# Editing a minibinder against tRNA pseudouridine synthase B

The target is tRNA pseudouridine synthase B, an RNA-modifying enzyme, from an unclassified Candidatus Omnitrophota bacterium.

Target sequence: MISEQPTPVTTWPSDHVAQAPAHSATRPPGHVEGLLLVDKPRGMTSHDVVALVRRKLGITRIGHTGTLDPMAEGLLILLIGRATAHQQAFQGHDKSYEAVVSLGVQTDTGDADGRPVRRAPVPPFDRAHVARLLSSMEGQQTQTPPAYSAVKVRGRPAYWWARREQPVTLSARSVHIARLTLMDCAPQALTVHATCSAGTYIRALAETIAERLGTVGHLTSLRRTRIDAWSLDAAKSLSWIRAASSNEIIQELRATSHH

Starting binder, 81 residues: DDEEEEIIEMDDTGSMRIRSRGKIFDVLKFPGPGEKEDTVMIMQKDEKGNLKIYPFVIPRQSKKEAVERIRKKVRKIARSQ

Folding the sequences together gives this model.
């Protein structure tokens, strides 16, 4: 329904009316606070979403909980007003994802945005074998930082370290995979559900799944479906946010805690 | 010497995987920072799962020359361990 509205040029384009709101004397000063659950589409940065909502509300004090890369989509929680004080707590929460792992090709970034660097045959497998494999990967694990994390090291670009020929060590990360289950199984792709501790490298998990199946692989799709108790099911689409008034958005804000 | 460094995989940019003295090294090579330079990152997983990174700059050269410089550097790193 929303996507059915004409997108072509109109004689009364919404851009004359729907420009991002300026700060206005009619907006509640400093009383607006809470969480806005957003379904971020692929292709946008988390900052892009924040900027949109800042314009809609005329409020500058807006942050987010746990970045989603442009290739990722799904639940992004915005912290509005005084809710920004809770940002650190949200960064530590477990998260749930739906991920698609493409088998047979490894990329330099670990995802479909990268260049292919390795190819391997994909051995035949059945759903039951994959399900047992995924179950065996649940629990406490140590992840080696993936190679793509070396592009910017300790806040400096790779060439800064290279000119100094200074060795750098990136520490292994302890993570917990609470649940890893098979959602769909195709000859060269798996769709999985993962619930994991904060800071888990999902691209690295995808590579490990492929290796355990006897091949190589990379992440082609990533959708965050949950942060702690907050579900993507309750999130507002970006198109809804663009169309909504400031007051409608404020009515959708959630409290920062539940009792 | 040359017998100890085996290039397992290499792409058209010169990024590669090398075995030296039984150890596996992943190497990324990319342009810059200067117009006539390439940045190289030699990477290795240690026993604790940490990622050790040995970065350096080389002159932009033929693929064969770049590979030889990288092999020499990997050999040196592997022997120091």
């Amino acid at each position: 329904m929303i996507s059915e509205q004409p997108t072509p040029v109109t004689t009364w384009p919404s851009d004359h009316v729907a420009q991002a709101p300026a700060h206005s004397a009619t907006r509640p000063p400093g009383h607006v606070e809470g969480l806005l659950l957003v379904d971020k589409p692929r292709g946008m940065t988390s900052h892009d979403v924040v900027a949109l909502v800042r314009r809609k509300l005329g409020i500058t004090r807006i942050g987010h909980t746990g970045t989603l890369d442009p290739m990722a989509e799904g639940l992004l929680i915005l912290l509005i007003g005084r809710a920004t004080a809770h940002q650190q707590a949200f960064q530590g929460h477990d998260k749930s994802y739906e991920a698609v792992v493409s088998l047979g090709v490894q990329t330099d970034t670990g995802d479909a945005d990268g260049r292919p660097v390795r190819r391997a045959p994909v051995p035949p497998f059945d759903r039951a074998h994959v399900a047992r494999l995924l179950s065996s990967m649940e629990g406490q694990q140590t992840q080696t930082p993936p190679a793509y994390s070396a592009v910017k090291v300790r806040g400096r670009p790779a060439y800064w370290w290279a000119r100094r020929e200074q060795p750098v060590t990136l520490s292994a990360r302890s993570v917990h995979i609470a649940r890893l289950t098979l959602m769909d199984c195709a000859p060269q792709a798996l769709t999985v559900h993962a619930t994991c501790s904060a800071g888990t490298y999902i691209r690295a998990l995808a590579e490990t799944i492929a290796e355990r199946l006897g091949t190589v692989g990379h992440l082609t799709s990533l959708r965050r479906t949950r942060i702690d108790a907050w579900s993507l099911d309750a999130a507002k689409s970006l198109s809804w946010i663009r169309a909504a008034s400031s007051n409608e958005i404020i009515q959708e804000l959630r409290a920062t805690s539940h009792h | 010497d040359d017998e100890e460094e085996e290039i397992i995989e290499m792409d058209d940019t010169g990024s590669m995987r090398i075995r030296s003295r039984g150890k596996i090294f992943d190497v990324l090579k990319f342009p810059g920072p200067g117009e006539k330079e390439d940045t190289v990152m030699i990477m290795q997983k240690d026993e604790k799962g940490n990622l050790k990174i040995y970065p350096f700059v080389i002159p932009r050269q033929s693929k064969k020359e770049a590979v030889e410089r990288i092999r020499k550097k990997v050999r040196k790193i592997a022997r120091s361990q």

The site spans target D108–T109, P116–R119, and much of T142–A172, including short helices and a strand at V168–L170. Residues numbered above 100 are the target's, and all others are the binder's. All structures and binding outcomes here come from computation, not measurement.

## Trial 1

Are D11W and F30R together favourable or unfavourable for binding?

Prediction: Favourable.

On binder strand 1, D11 only grazes target V117, whereas tryptophan rests against R118. On strand 3, arginine replaces a phenylalanine that hardly reaches A158 and forms a salt bridge with D108, despite nearby R115. Either edit could help, and both are kept.

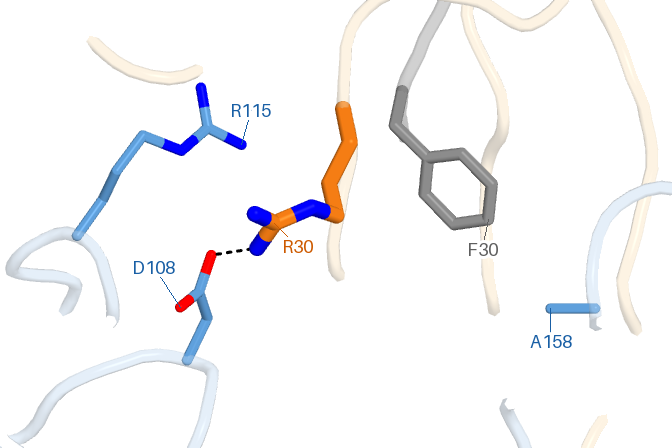
F30R near target D108, R115 and A158, with the old side chain gray, the new one orange and target residues blue. In every panel, a dashed line is a polar contact in that particular model; the text goes by what most predictions agree on, which may be fewer bonds.

## Trial 2

With R17K, P33R and I53K, is binding stronger or weaker?

Prediction: Much weaker.

No reliable bound arrangement emerges. Beforehand, strand 2's R17 lies near target R118, loop residue P33 touches Y159, and strand 5's I53 sits against A150 and L170. Lysine may be ill suited to that nonpolar patch.

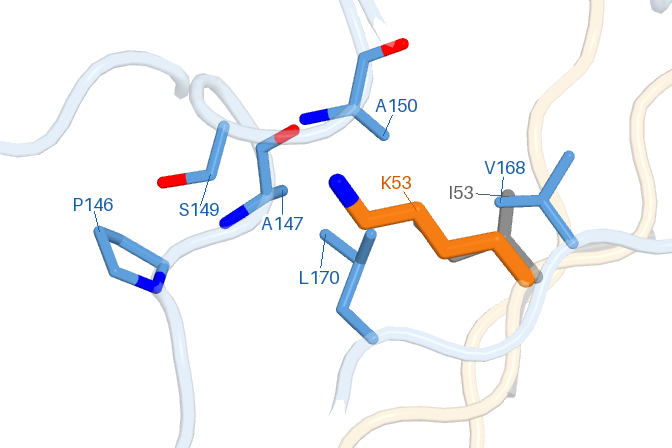
I53K overlaid on the earlier pose, near target A150, V168 and L170.

## Trial 3

Is complex formation favoured or disfavoured by W11K, L51V and F56Y?

Prediction: Disfavoured.

Lysine at 11 touches target V117 instead of R118. On strand 5, the shorter valine keeps its backbone hydrogen bond to L170 but loses packing against T144 and L170, a plausible cost. Tyrosine, like F56, contacts E165.

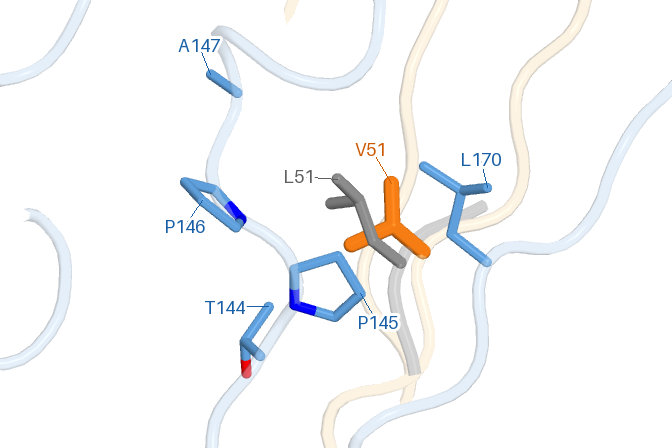
L51V near target T144, P145 and L170.

## Trial 4

Do P31A, I53V and F56W leave binding intact?

Prediction: No, they impair it.

All three loosen contacts: strand 3's A31 largely lets go of target R115, V53 no longer reaches L170, and W56 leaves E165 and only skims A162.

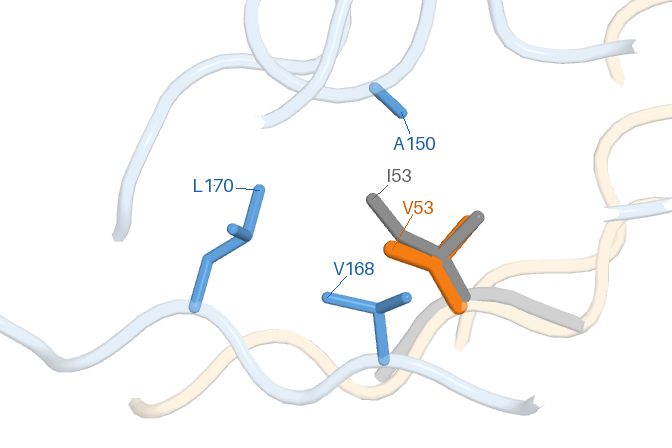
I53V near target A150, V168 and L170.

## Trial 5

How do T39I, G49F and N50I change affinity?

Prediction: They probably lower it sharply.

The model cannot place this binder with confidence. Strand 4's T39 has little contact to lose, but on strand 5, G49 hydrogen-bonds to target T144 and N50 to the A172 backbone. Phenylalanine may crowd this spot, and isoleucine lacks asparagine's hydrogen-bonding amide.

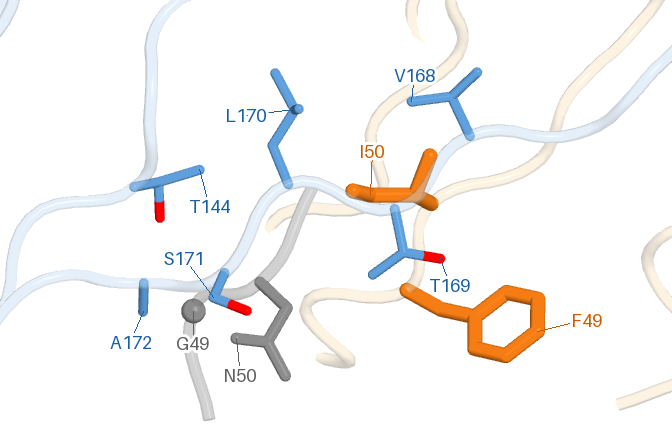
G49F and N50I overlaid on the earlier pose, near target T144, S171 and A172.

## Trial 6

Do P33N, L51F and I53L improve on the best design so far?

Prediction: No, binding declines greatly.

N33 slips away from target Y159. F51 keeps its backbone bond but stops packing against P145 and L170, while L53 trades A150 for V168. The E9–R118 salt bridge also disappears, so the damage may extend beyond the edited positions.

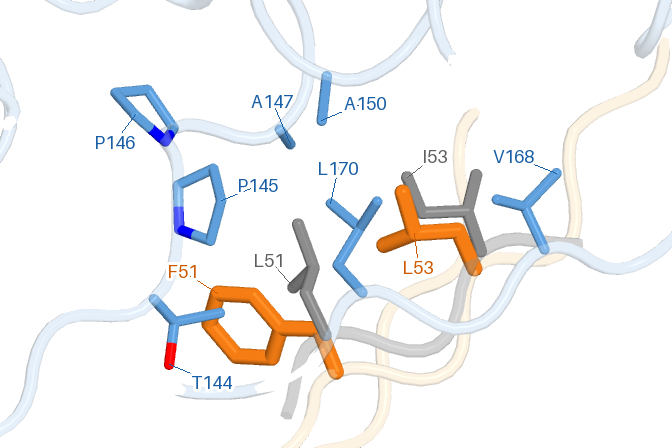
I53L and L51F near target T144, P145, A150 and L170.

## Trial 7

Are I53W and P55W favourable or unfavourable for binding?

Prediction: Strongly unfavourable.

The complex has no dependable model. On strand 5, I53 already fits against target A150 and L170, and P55 against W161, A162 and Q166. Two tryptophans may be too bulky here.

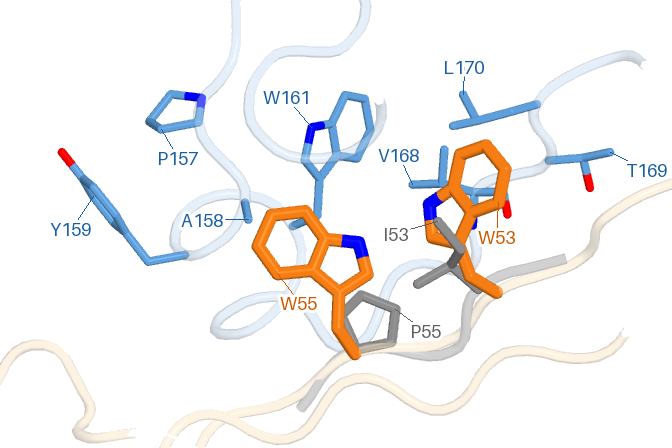
I53W and P55W overlaid on the earlier pose, near target W161, V168 and L170.

## Trial 8

Do M43D and I53L make binding stronger or weaker?

Prediction: Weaker.

Strand 4's position 43 only brushes target A147 with either side chain, though aspartate brings charge near a nonpolar residue. L53 again exchanges A150 for V168, suggesting that shape matters as well as hydrophobicity.

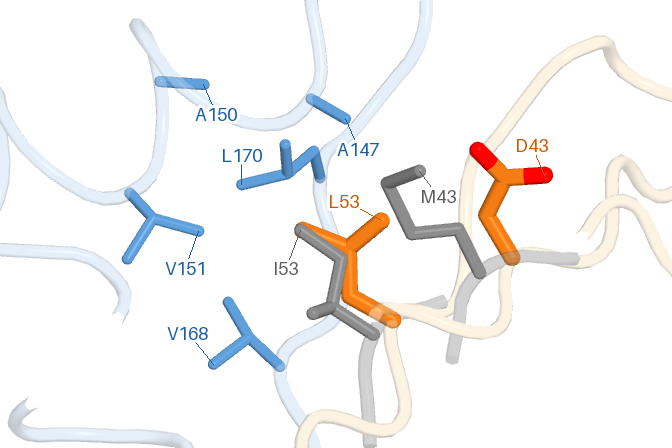
I53L and M43D near target A147, A150, V168 and L170.

## Trial 9

Do W11D, I18M and R30P favour or disfavour the complex?

Prediction: They disfavour it.

Both contacts gained in trial 1 go: D11 leaves target R118, and P30 touches A158 instead of pairing with D108. Proline may also strain the strand. Position 18, on strand 2, has no lasting target contact either way.

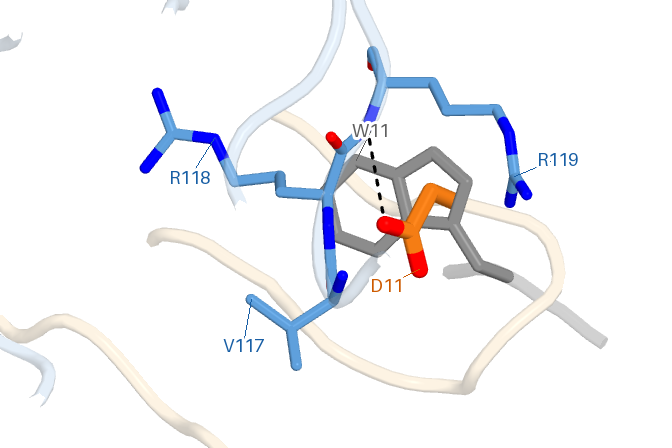
W11D near target V117, R118 and R119.

## Trial 10

Does binding hold up with P31S and K73N?

Prediction: Yes, and it improves.

Serine gives up P31's contact with target R115, and asparagine in helix 1 gives up K73's salt bridge with E165. Elsewhere, M41 gains Y148, and L51 and I53 gain A147, though L51 leaves P145. The binder may settle better, but the edited residues' own contacts do not explain the gain. Both edits are kept.

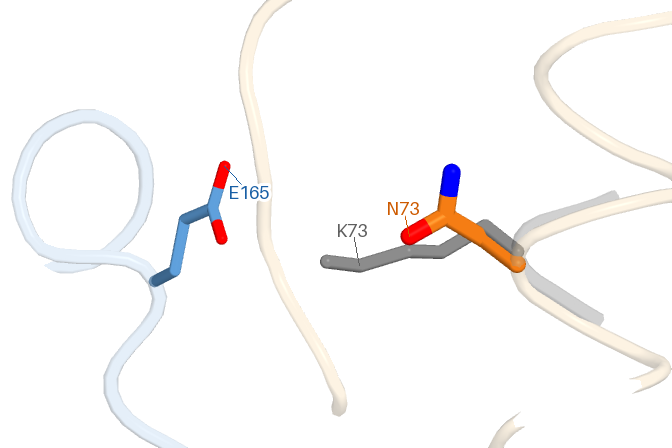
K73N near target E165.

## Trial 11

What do E9Q and D12N do to affinity?

Prediction: They probably reduce it greatly.

Both remove negative charge from strand 1. The salt bridges from E9 to target R118 and from D12 to R119 vanish, along with D12's backbone bond to V117. Neutral amides appear to be poor partners for these arginines.

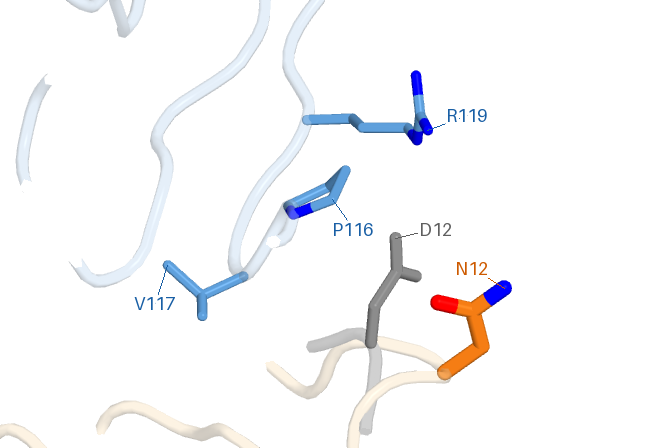
D12N near target P116, V117 and R119.

## Trial 12

Is binding better with R30D, N50E and P55G than in the best design so far?

Prediction: No, it is far poorer.

No trustworthy placement is found. Aspartate could repel target D108, glutamate cannot donate N50's side-chain hydrogen bond to A172, and glycine removes the ring that meets W161, A162 and Q166.

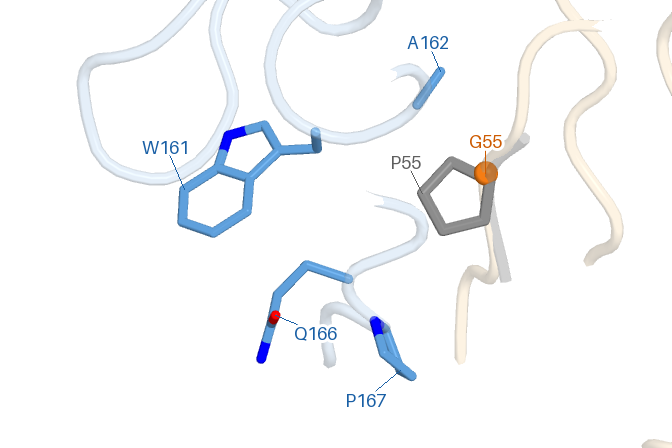
P55G overlaid on the earlier pose, near target W161, A162 and Q166.

## Trial 13

Is the combination of D12N and R30W favourable or unfavourable?

Prediction: Unfavourable.

N12 again loses target V117 and R119. W30 leans on A158, abandoning arginine's contacts with D108 and Y148. The added nonpolar contact apparently cannot make up for the lost charge pairing.

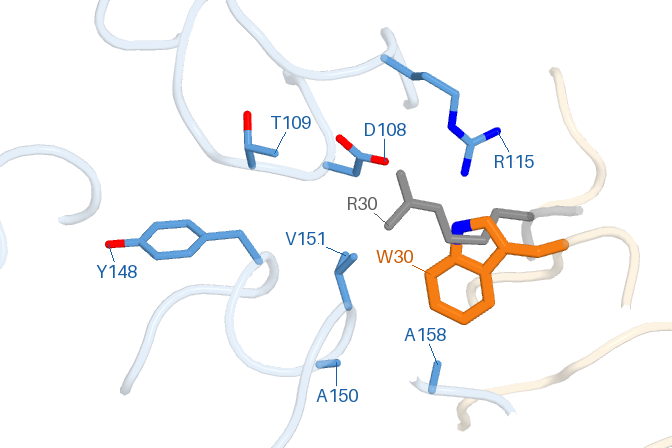
R30W near target D108, Y148 and A158.

## Trial 14

Is the variant with P33I and K52S a stronger or weaker binder?

Prediction: Weaker.

Isoleucine preserves the contact with target Y159, and strand 5's S52, like lysine, scarcely meets V168 and T169. These contacts explain little, although elsewhere D12 loses V117 and M41 loses Y148.

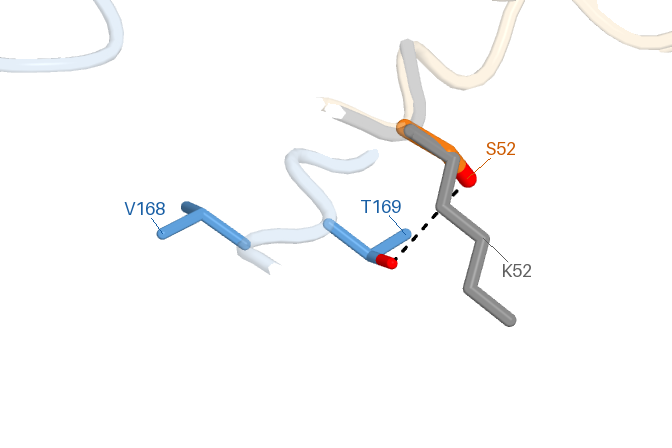
K52S near target V168 and T169.

## Trial 15

Is complex formation favoured or disfavoured by T13N, T39I and K52H?

Prediction: Favoured.

Histidine lies against target T169 and hydrogen-bonds to it, where lysine hardly reaches. I39 turns threonine's glancing contact with Y159 into packing, and E37 and V57 also engage that tyrosine. Loop position 13 stays peripheral, near P116. Credit cannot be divided, but the result suggests that T39I is not the main problem in trial 5. All three edits are kept.

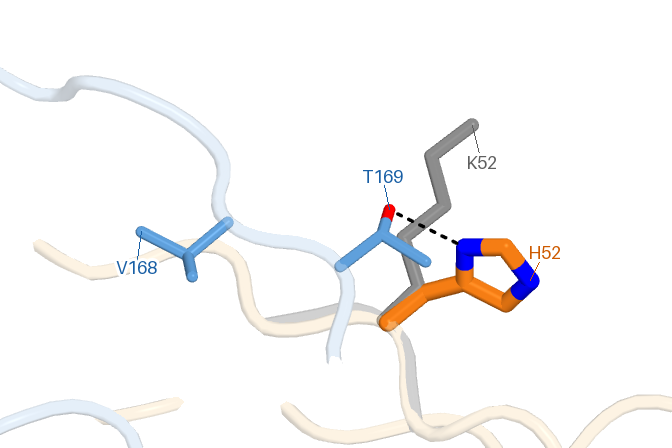
K52H near target V168 and T169.

## Trial 16

Do L28I and I53D preserve binding?

Prediction: No, they impair it severely.

The binder's position becomes uncertain. Strand 3's L28 normally contacts target D108 and V117, which a differently branched side chain might miss. D53 would put a charge against nonpolar V168 and L170.

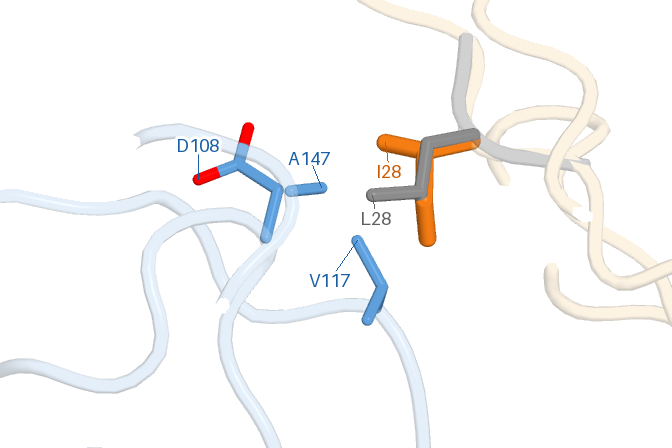
L28I overlaid on the earlier pose, near target D108, V117 and A147.

## Trial 17

How does affinity respond to E9Q and F56Y?

Prediction: It probably falls steeply.

Q9 touches target R118 but cannot form a salt bridge, and D12 loses its bridge to R119. Y56 retains the E165 contact. Together with trial 11, this points towards E9's charge, though neither trial isolates it.

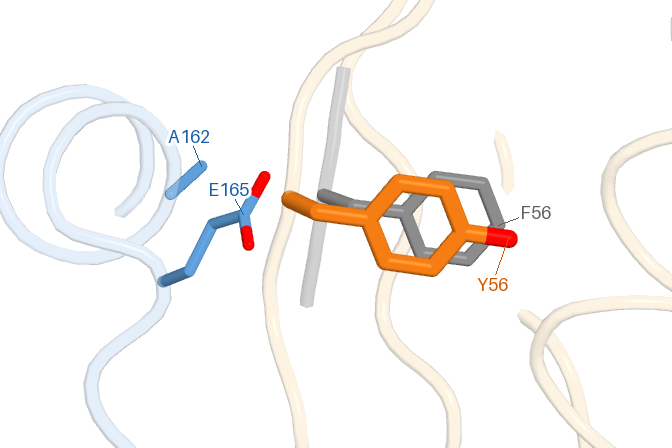
F56Y near target A162 and E165.

## Trial 18

Compared with the best design so far, do R30I and N50W improve binding?

Prediction: No, it declines markedly.

I30 touches target D108 but loses the salt bridge and the hydrogen bond to Y148. W50 spreads over T169, S171 and A172 without asparagine's hydrogen bond. D12 also releases V117 and R119. Packing seems a poor substitute for these polar links.

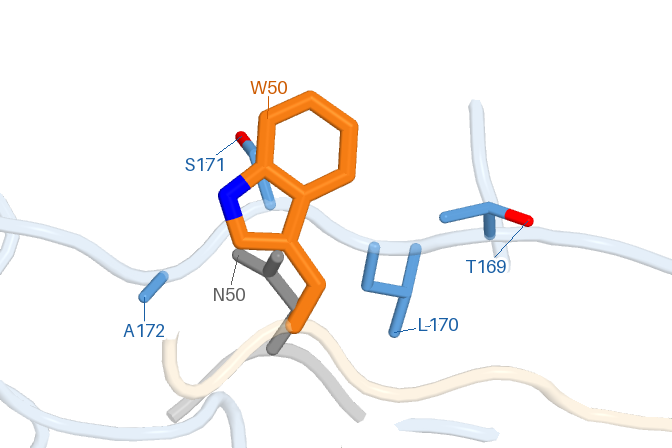
N50W near target T169, S171 and A172.

## The resulting design

The best design overall comes from trial 15 and carries D11W, T13N, F30R, P31S, T39I, K52H and K73N. Its interface is modelled confidently, and it is predicted to bind far better than the starting design.

Final sequence: DDEEEEIIEMWDNGSMRIRSRGKIFDVLKRSGPGEKEDIVMIMQKDEKGNLHIYPFVIPRQSKKEAVERIRKNVRKIARSQ

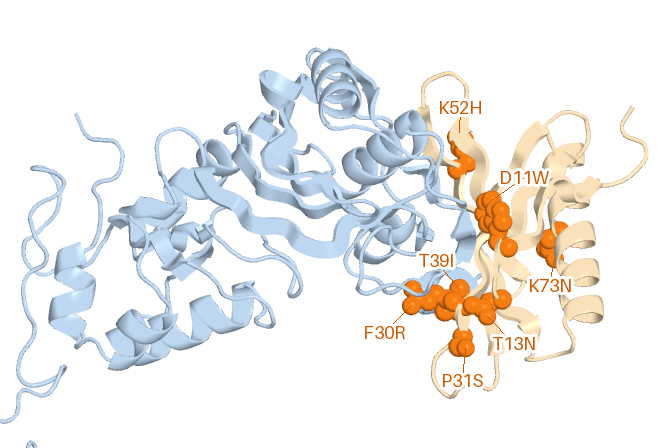
The whole final complex, with the target pale blue, the binder pale orange and the changed side chains as orange spheres.

## What this target wants

Because edits come in groups, preferences at single positions are inferences.

The predictions favour a binder strand paired with the target's, through backbone bonds from L51 to L170 and I53 to V168. Leucine and isoleucine appear to be the preferred nonpolar shapes there. Around them, the favoured design has glycine at 49, hydrogen-bonding N50 and H52 facing A172 and T169, and compact P55 against W161 and A162.

They also favour complementary charges: acidic E9 and D12 for target R118 and R119, and basic R30 for D108. W11 adds a broad ring against R118, while P33 and I39 supply nonpolar packing against Y159.

The predictions argue against neutralising those charges, placing charged or bulky residues at 53, reshaping L51, or sacrificing N50's hydrogen bond. Not every contact needs preserving, however: the favoured design does without the K73–E165 salt bridge.